# Shaping a nanobody against a polyhydroxyalkanoic acid system protein

The target is a polyhydroxyalkanoic acid system protein from Planctomycetota. The site is mostly helical, with contributions from strands and a loop.

Target sequence: MKKLEVRVPHELDREEMRRRINDGLEKARAEYGATVGPIQSHWEAEDRIRIMLTVMGMQFNGQIENMGKELVVQLDLPGMASLFASKIQSGIQERLGGLVGSQQA

Starting nanobody: QVQLQESGGGLVQPGGSLRLSCAASGFTSSILDMRWYRQAPGEEREFVAFIFLVFGPTNYADSVKGRFTISRDNGKNTLYLQMNSLKPEDTAVYFCVATDGRGRKSWGQGTQVTVSS

Predicted starting complex, target first:
């Protein structure tokens, strides 16, 4: 099992970050839910959300935590998904970079 | 910027087969998923097939399930659509689409598929 950690700096306050994370998850469900299956999430703490999904029989379990000046993403890569670690890391960084650095349209 | 070029369209009889290709160039490392859409004259674009480029989960429109297969060449930035058991209603211009990590889409120019006896 390979573990990824991605750190994304930001200057957003807690409430705006929470809103953008929630909105981003709803957009992801709308765009990818039919292909990757249900994207489950719940807030474990005020600033930490757990995200879980099963894709092609592989269970993905990750979290996003807002540390105030940065988001820290931790994701366990099961099985063959570990072979795509660099692509997954880049995808997470690009998605979250866009989320924190722009106005969501 | 990603550029996409489709090929492989043509005229085929009902029940026949075609394989479409989509070559991607430019900043292809940013691509997370690729899709096929189609558009018949006077109609809106219609989703056909989807492939996620990380481990390859796929999805299809109900109208093509069991007949069409989306795939990719791991060593080349090429997406394929194998179309079997073609029907006249499959007649359309087929478009390849790539989506990056920010959700931005790049579209190809399209390739014509005509299914007629």
């Amino acid at each position: 099992m390979k573990k990824l950690e991605v750190r994304v700096p930001h200057e957003l306050d807690r409430e705006e970050m929470r809103r953008r994370i929630n909105d981003g998850l709803e957009k992801a469900r709308a765009e990818y839910g039919a292909t990757v299956g249900p994207i489950q999430s719940h807030w474990e703490a005020e600033d930490r959300i757990r995200i879980m999904l099963t894709v092609m029989g592989m269970q993905f379990n990750g979290q996003i935590e807002n540390m105030g000046k940065e988001l820290v993403v931790q994701l366990d890569l099961p099985g063959m998904a570990s072979l795509f670690a660099s692509k997954i890391q880049s995808g997470i960084q690009e998605r979250l970079g866009g989320l924190v650095g722009s106005q969501q349209a | 910027q990603v550029q996409l070029q489709e090929s492989g369209g043509g005229l085929v009889q009902p029940g026949g087969s075609l394989r479409l290709s989509c070559a991607a160039s430019g900043f292809t490392s940013s691509i997370l998923d690729m899709r096929w859409y189609r558009q018949a004259p006077g109609e809106e674009r219609e989703f056909v097939a989807f492939i996620f480029l990380v481990f390859g989960p796929t999805n299809y429109a109900d109208s093509v399930k069991g007949r069409f297969t989306i795939s990719r060449d791991n060593g080349k930035n090429t997406l394929y659509l194998q179309m079997n058991s073609l029907k006249p209603e499959d007649t359309a211009v087929y478009f390849c689409v790539a989506t990056d990590g920010r959700g931005r889409k790049s579209w190809g120019q399209g390739t014509q598929v005509t299914v007629s006896s």

The structures and binding effects described here come from computation, not measurement. Residues are numbered sequentially along each chain, rather than by an antibody scheme. Each candidate is built on, and compared with, the current lead, initially the starting nanobody.

## 1. L53Y + G103V

What do bulkier residues in CDR2 and CDR3 do?

Prediction: Computed binding goes down sharply. Binder L53 and G103 only graze target F84 and R95, respectively, yet the candidate has no reliable binding mode. Crowding or altered loop shape could be responsible.

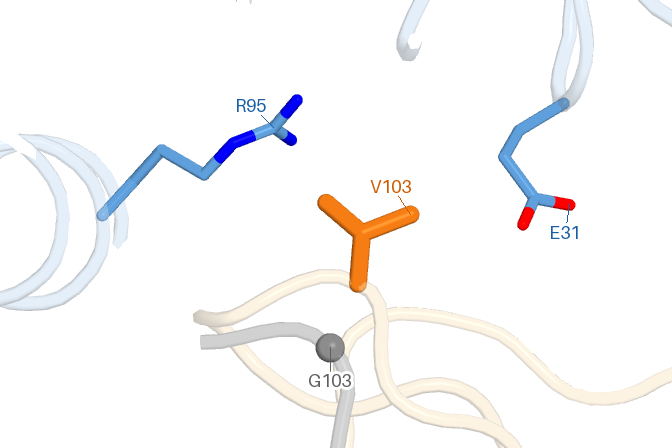
G103V near target E31 and R95, with the old side chain gray, the new one orange and target residues blue. Each close-up shows one of several predicted models, with close polar atoms joined by dashes; the text counts only contacts that most of the models share.

## 2. V54M

Does methionine suit this CDR2 position?

Prediction: The replacement is predicted to be deleterious. Binder V54 rests against target F84 and I88, whereas the methionine version cannot be confidently placed. This hydrophobic patch may prefer a compact, branched side chain.

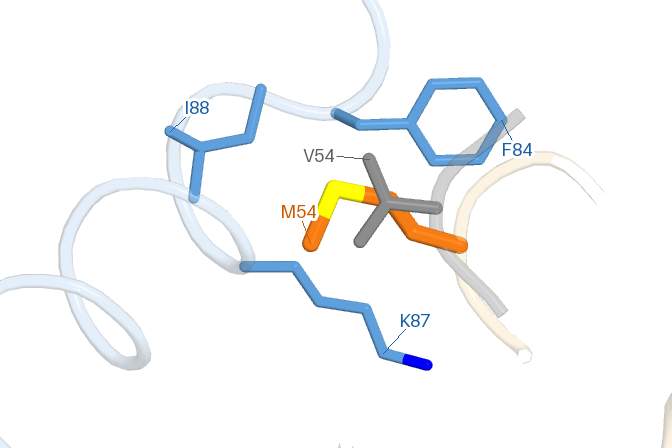
V54M beside target F84, K87 and I88.

## 3. S29D + V54I + G101A

What follows from one replacement in each CDR?

Prediction: The modelled interface improves, making this the current lead. Binder I54 keeps target F84 and I88 and adds K87, perhaps because isoleucine extends valine while retaining its branching. Binder A101 packs against target G91 and E94, where glycine made backbone hydrogen bonds to E94 and R95. Binder D29 preserves serine's backbone bond to target K87. No single replacement can be credited.

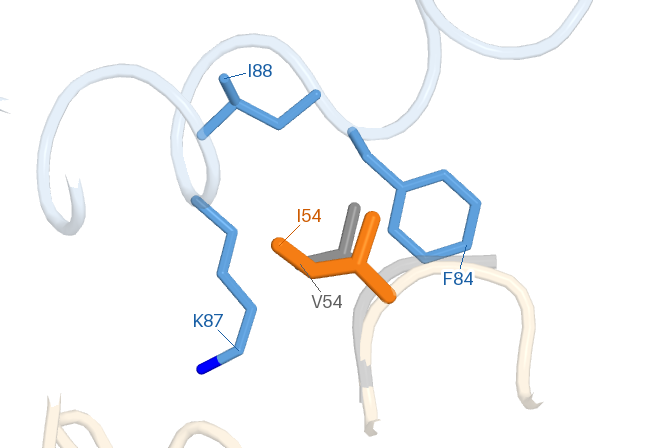
V54I beside target F84, K87 and I88.

## 4. R35W + L53N + T99R

Can the binder trade one arginine for another while position 53 turns polar?

Prediction: The modelled interface deteriorates severely, and no dependable complex emerges. Tryptophan cannot reproduce binder R35's salt bridge to target E31, a plausible cause. Binder L53 and T99 have only marginal contacts in the current lead, though replacing them may also matter.

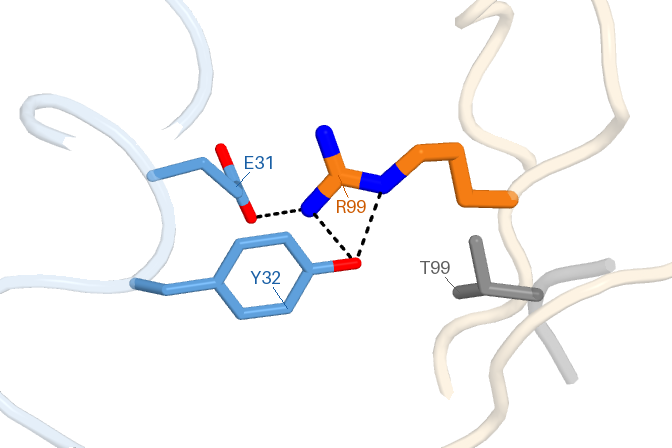
T99R near target E31 and Y32.

## 5. T99V + R102K

How do two conservative CDR3 replacements fare?

Prediction: Computed binding goes down. Binder R102 forms a salt bridge with target E94 and lies against G98, while lysine merely packs against E94. Arginine's longer reach and broader charged group may fit better. Binder position 99 stays peripheral, brushing target Y32.

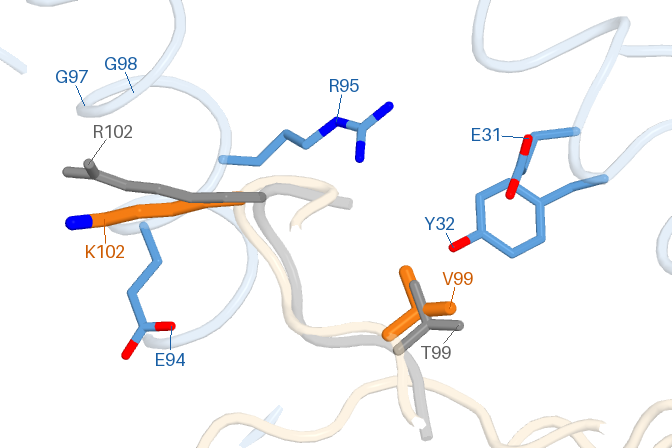
R102K and T99V with target residues including Y32, E94 and G98.

## 6. R102H + K105Y

Can aromatic rings stand in for two CDR3 charges?

Prediction: The pair is predicted to be strongly deleterious. Binder R102 and K105 form salt bridges with target E94 and E31, respectively. Tyrosine is neutral and histidine mostly so, which may explain why the candidate finds no convincing placement.

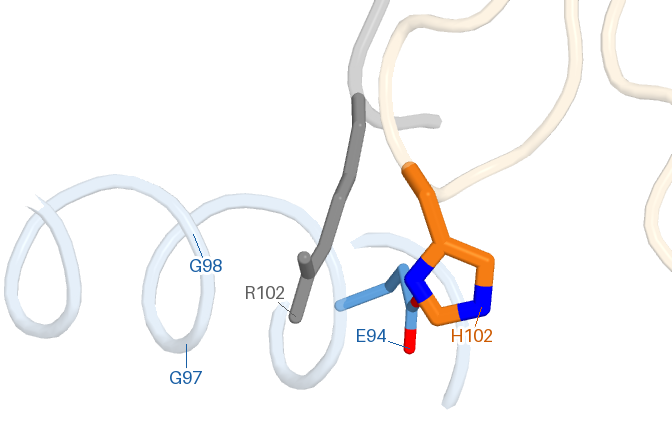
R102H laid onto the current lead's pose, near target E94, G97 and G98.

## 7. F55W + G56M

What happens when two CDR2 neighbours grow?

Prediction: Computed binding goes down steeply, leaving the bound geometry uncertain. Binder F55 sits among target M58, F60, A81 and F84, where tryptophan may be too large. Binder G56 scarcely meets target M56, but its flexibility could help the loop turn.

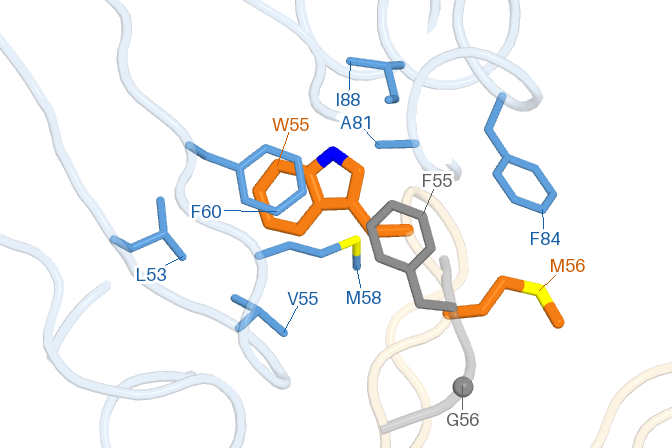
F55W and G56M with target residues including M58, F60, A81 and F84.

## 8. F52M + F55I

What if two CDR2 phenylalanines give up their rings?

Prediction: The combination is predicted to be beneficial and becomes the current lead. Binder M52 retains target Y32 and adds V36. Binder I55 keeps target M58, F60 and F84, exchanging A81 for M56. Binder L32 and P57 also gain packing with target Y32 and V55, respectively. Slimmer hydrophobic residues may let the loops settle closer.

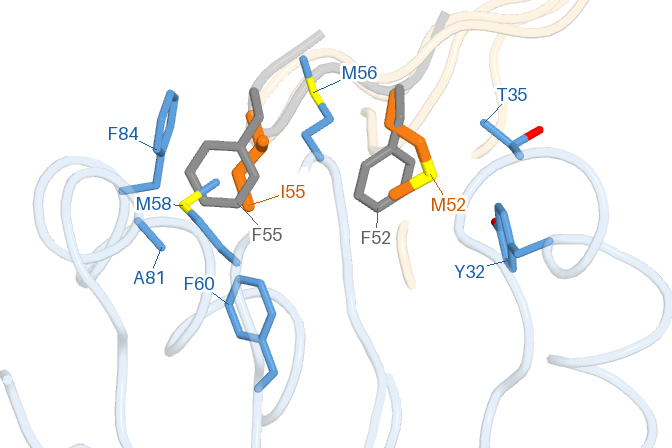
F55I and F52M with target residues including Y32, M56, M58, F60 and F84.

## 9. P57D + T99N

How does the site respond to aspartate in CDR2 and asparagine in CDR3?

Prediction: The modelled interface deteriorates greatly, with no trustworthy arrangement. Binder P57 nestles against target T35, V55 and M56, while T99 is peripheral. Aspartate would remove proline's rigidity and bring charge to a largely nonpolar surface, a possible double cost.

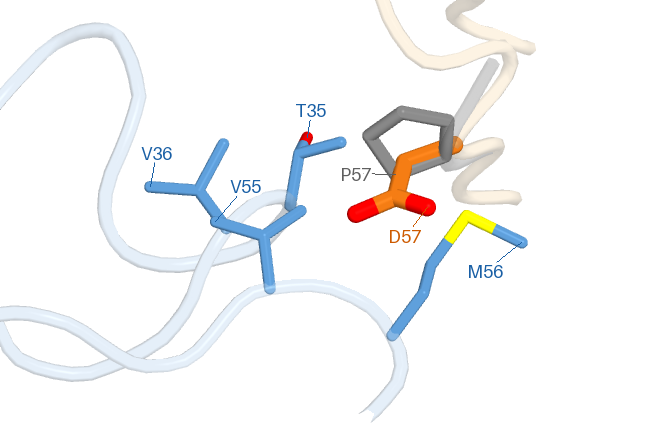
P57D laid onto the current lead's pose, near target T35, V36, V55 and M56.

## 10. I31L + L32Y

What does reshaping two hydrophobic CDR1 residues do?

Prediction: Computed binding goes far down. Binder I31 skims target K87, and binder L32 leans on target Y32. The candidate cannot be reliably positioned; a tyrosine may overfill the space, but the contacts do not settle the cause.

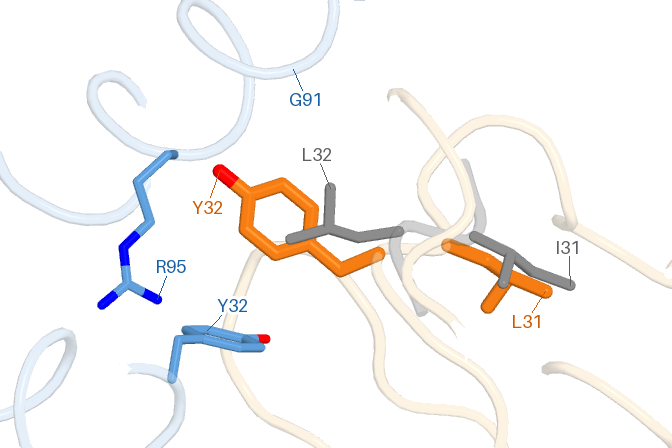
L32Y and I31L near target Y32, G91 and R95.

## 11. D29S

Does restoring the original CDR1 serine matter?

Prediction: The replacement is predicted to be about neutral, and the current lead keeps D29. Its backbone hydrogen bond to target K87 disappears with serine, which makes no lasting contact. That bond therefore seems dispensable here.

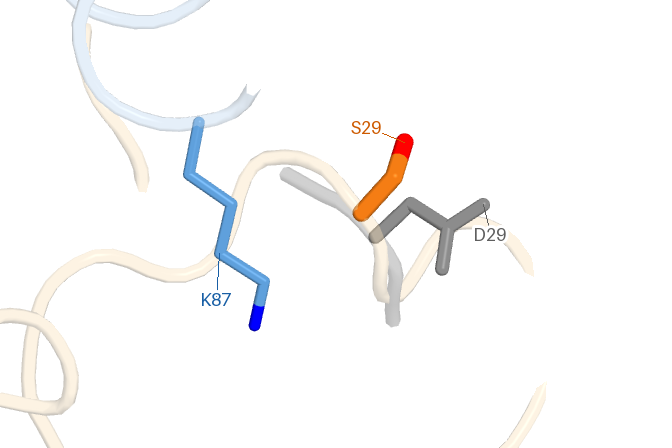
D29S near target K87.

## 12. I31T + F50I

What comes of smaller side chains in CDR1 and CDR2?

Prediction: Computed binding goes up greatly, and both replacements carry forward. Binder I50 covers target Y32 and T35 as phenylalanine did, while T31 loses isoleucine's faint contact with target K87. Binder S30 gains packing with target E94, and binder M52 with target T35; binder L32 and I55 lose theirs with target Y32 and F84. These mixed shifts do not explain the size of the gain.

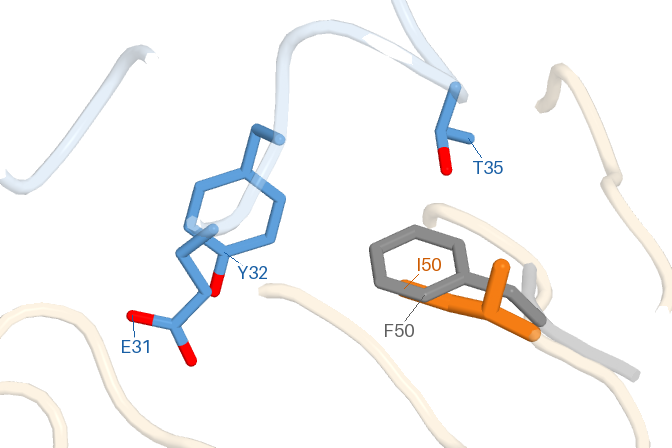
F50I beside target E31, Y32 and T35.

## 13. L53E

Does a negative charge belong at this CDR2 position?

Prediction: The modelled interface improves, so E53 joins the current lead. Leucine has no persistent target contact, whereas glutamate lightly meets target F84 and K87. Binder L32 and I55 regain their packing with target Y32 and F84. Attraction to the lysine may help, although no salt bridge appears.

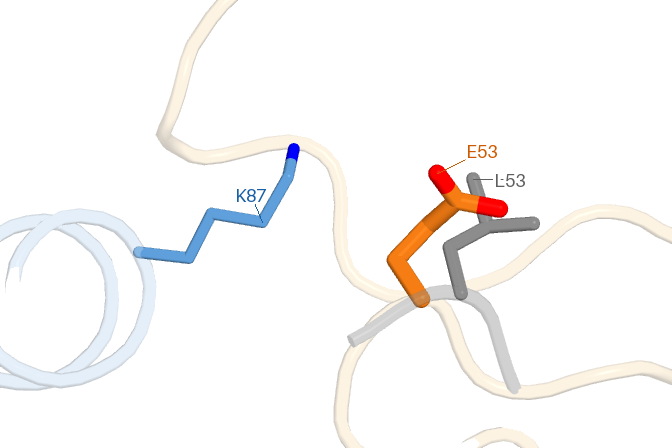
L53E near target K87.

## 14. I54P + I55E

What about proline and glutamate just along the loop?

Prediction: Together they are predicted to be highly deleterious, with no credible binding mode. Binder I54 contacts target F84, K87 and I88, and binder I55 contacts target V55, M56, M58, F60 and F84. Proline may distort the backbone, and burying glutamate in this hydrophobic patch is probably costly.

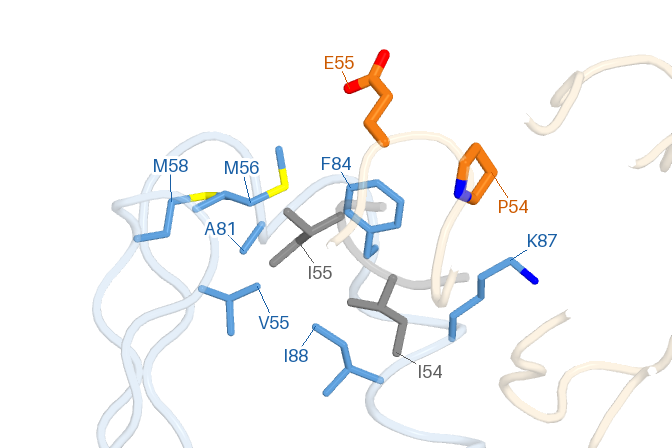
I55E and I54P laid onto the current lead's pose, near target residues including M56, M58, F84 and I88.

## 15. D29R + D33N + T58V

How does a more positive CDR1 fare alongside a CDR2 valine?

Prediction: The modelled interface deteriorates sharply, and the complex is uncertain. Binder D33 hydrogen-bonds to target Y32, a bond that neutral asparagine may weaken. Arginine at binder position 29 could repel nearby target K87, while binder T58 hardly reaches target T35. Their effects cannot be separated.

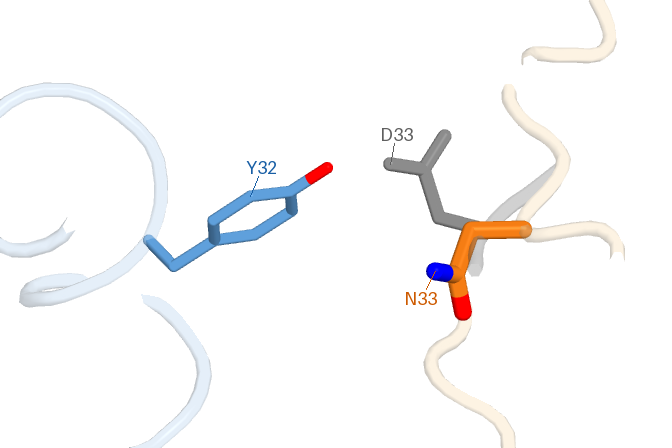
D33N laid onto the current lead's pose, beside target Y32.

## 16. P57F + K105F

Do phenylalanines suit these CDR2 and CDR3 positions?

Prediction: Computed binding goes down heavily, without a dependable placement. Replacing binder K105 removes its salt bridge to target E31. A large ring may also fit poorly where binder P57 meets target T35, V55 and M56.

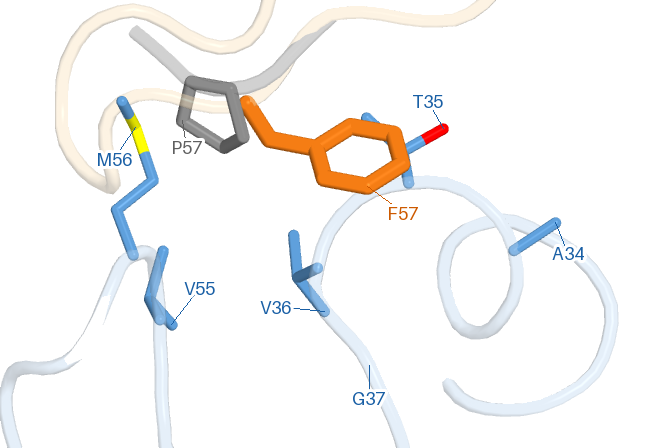
P57F laid onto the current lead's pose, near target residues including T35, V55 and M56.

## The resulting design

Candidate 13 is the best overall, with a confidently modelled interface and far better predicted binding than the start. It carries S29D + I31T + F50I + F52M + L53E + V54I + F55I + G101A.

Final sequence: QVQLQESGGGLVQPGGSLRLSCAASGFTDSTLDMRWYRQAPGEEREFVAIIMEIIGPTNYADSVKGRFTISRDNGKNTLYLQMNSLKPEDTAVYFCVATDARGRKSWGQGTQVTVSS

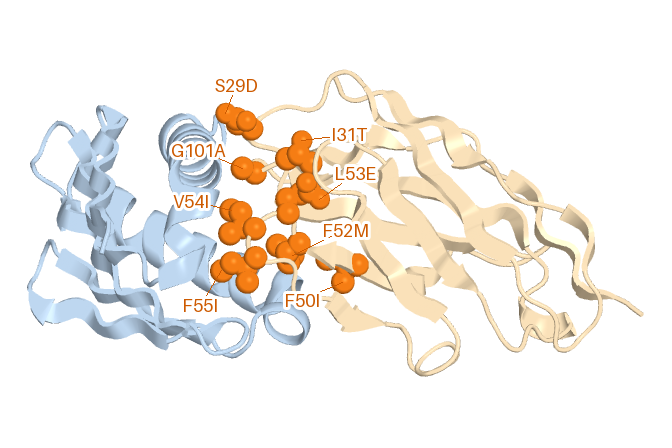
The final complex, with the target pale blue, the binder pale orange and side chains that differ from the start as orange spheres.

## What this target wants

The predictions favor moderately sized hydrophobic side chains in CDR2. Binder I50 and M52 cover target Y32 and T35, I54 meets target F84 and I88, and I55 and P57 engage the patch around target V55 and M56. Glutamate is favored over leucine at binder position 53, on the edge near target K87.

Around this core, they favor complementary polar partners: binder R35 and K105 for target E31, binder R102 for target E94, and binder D33 for target Y32. The small binder A101 fits against target G91, E94 and R95.

The predictions disfavor methionine at binder position 54, along with combinations that remove the salt bridges or put acids or larger rings at positions 55 and 57. Because most replacements come in groups, these individual preferences remain largely inferences.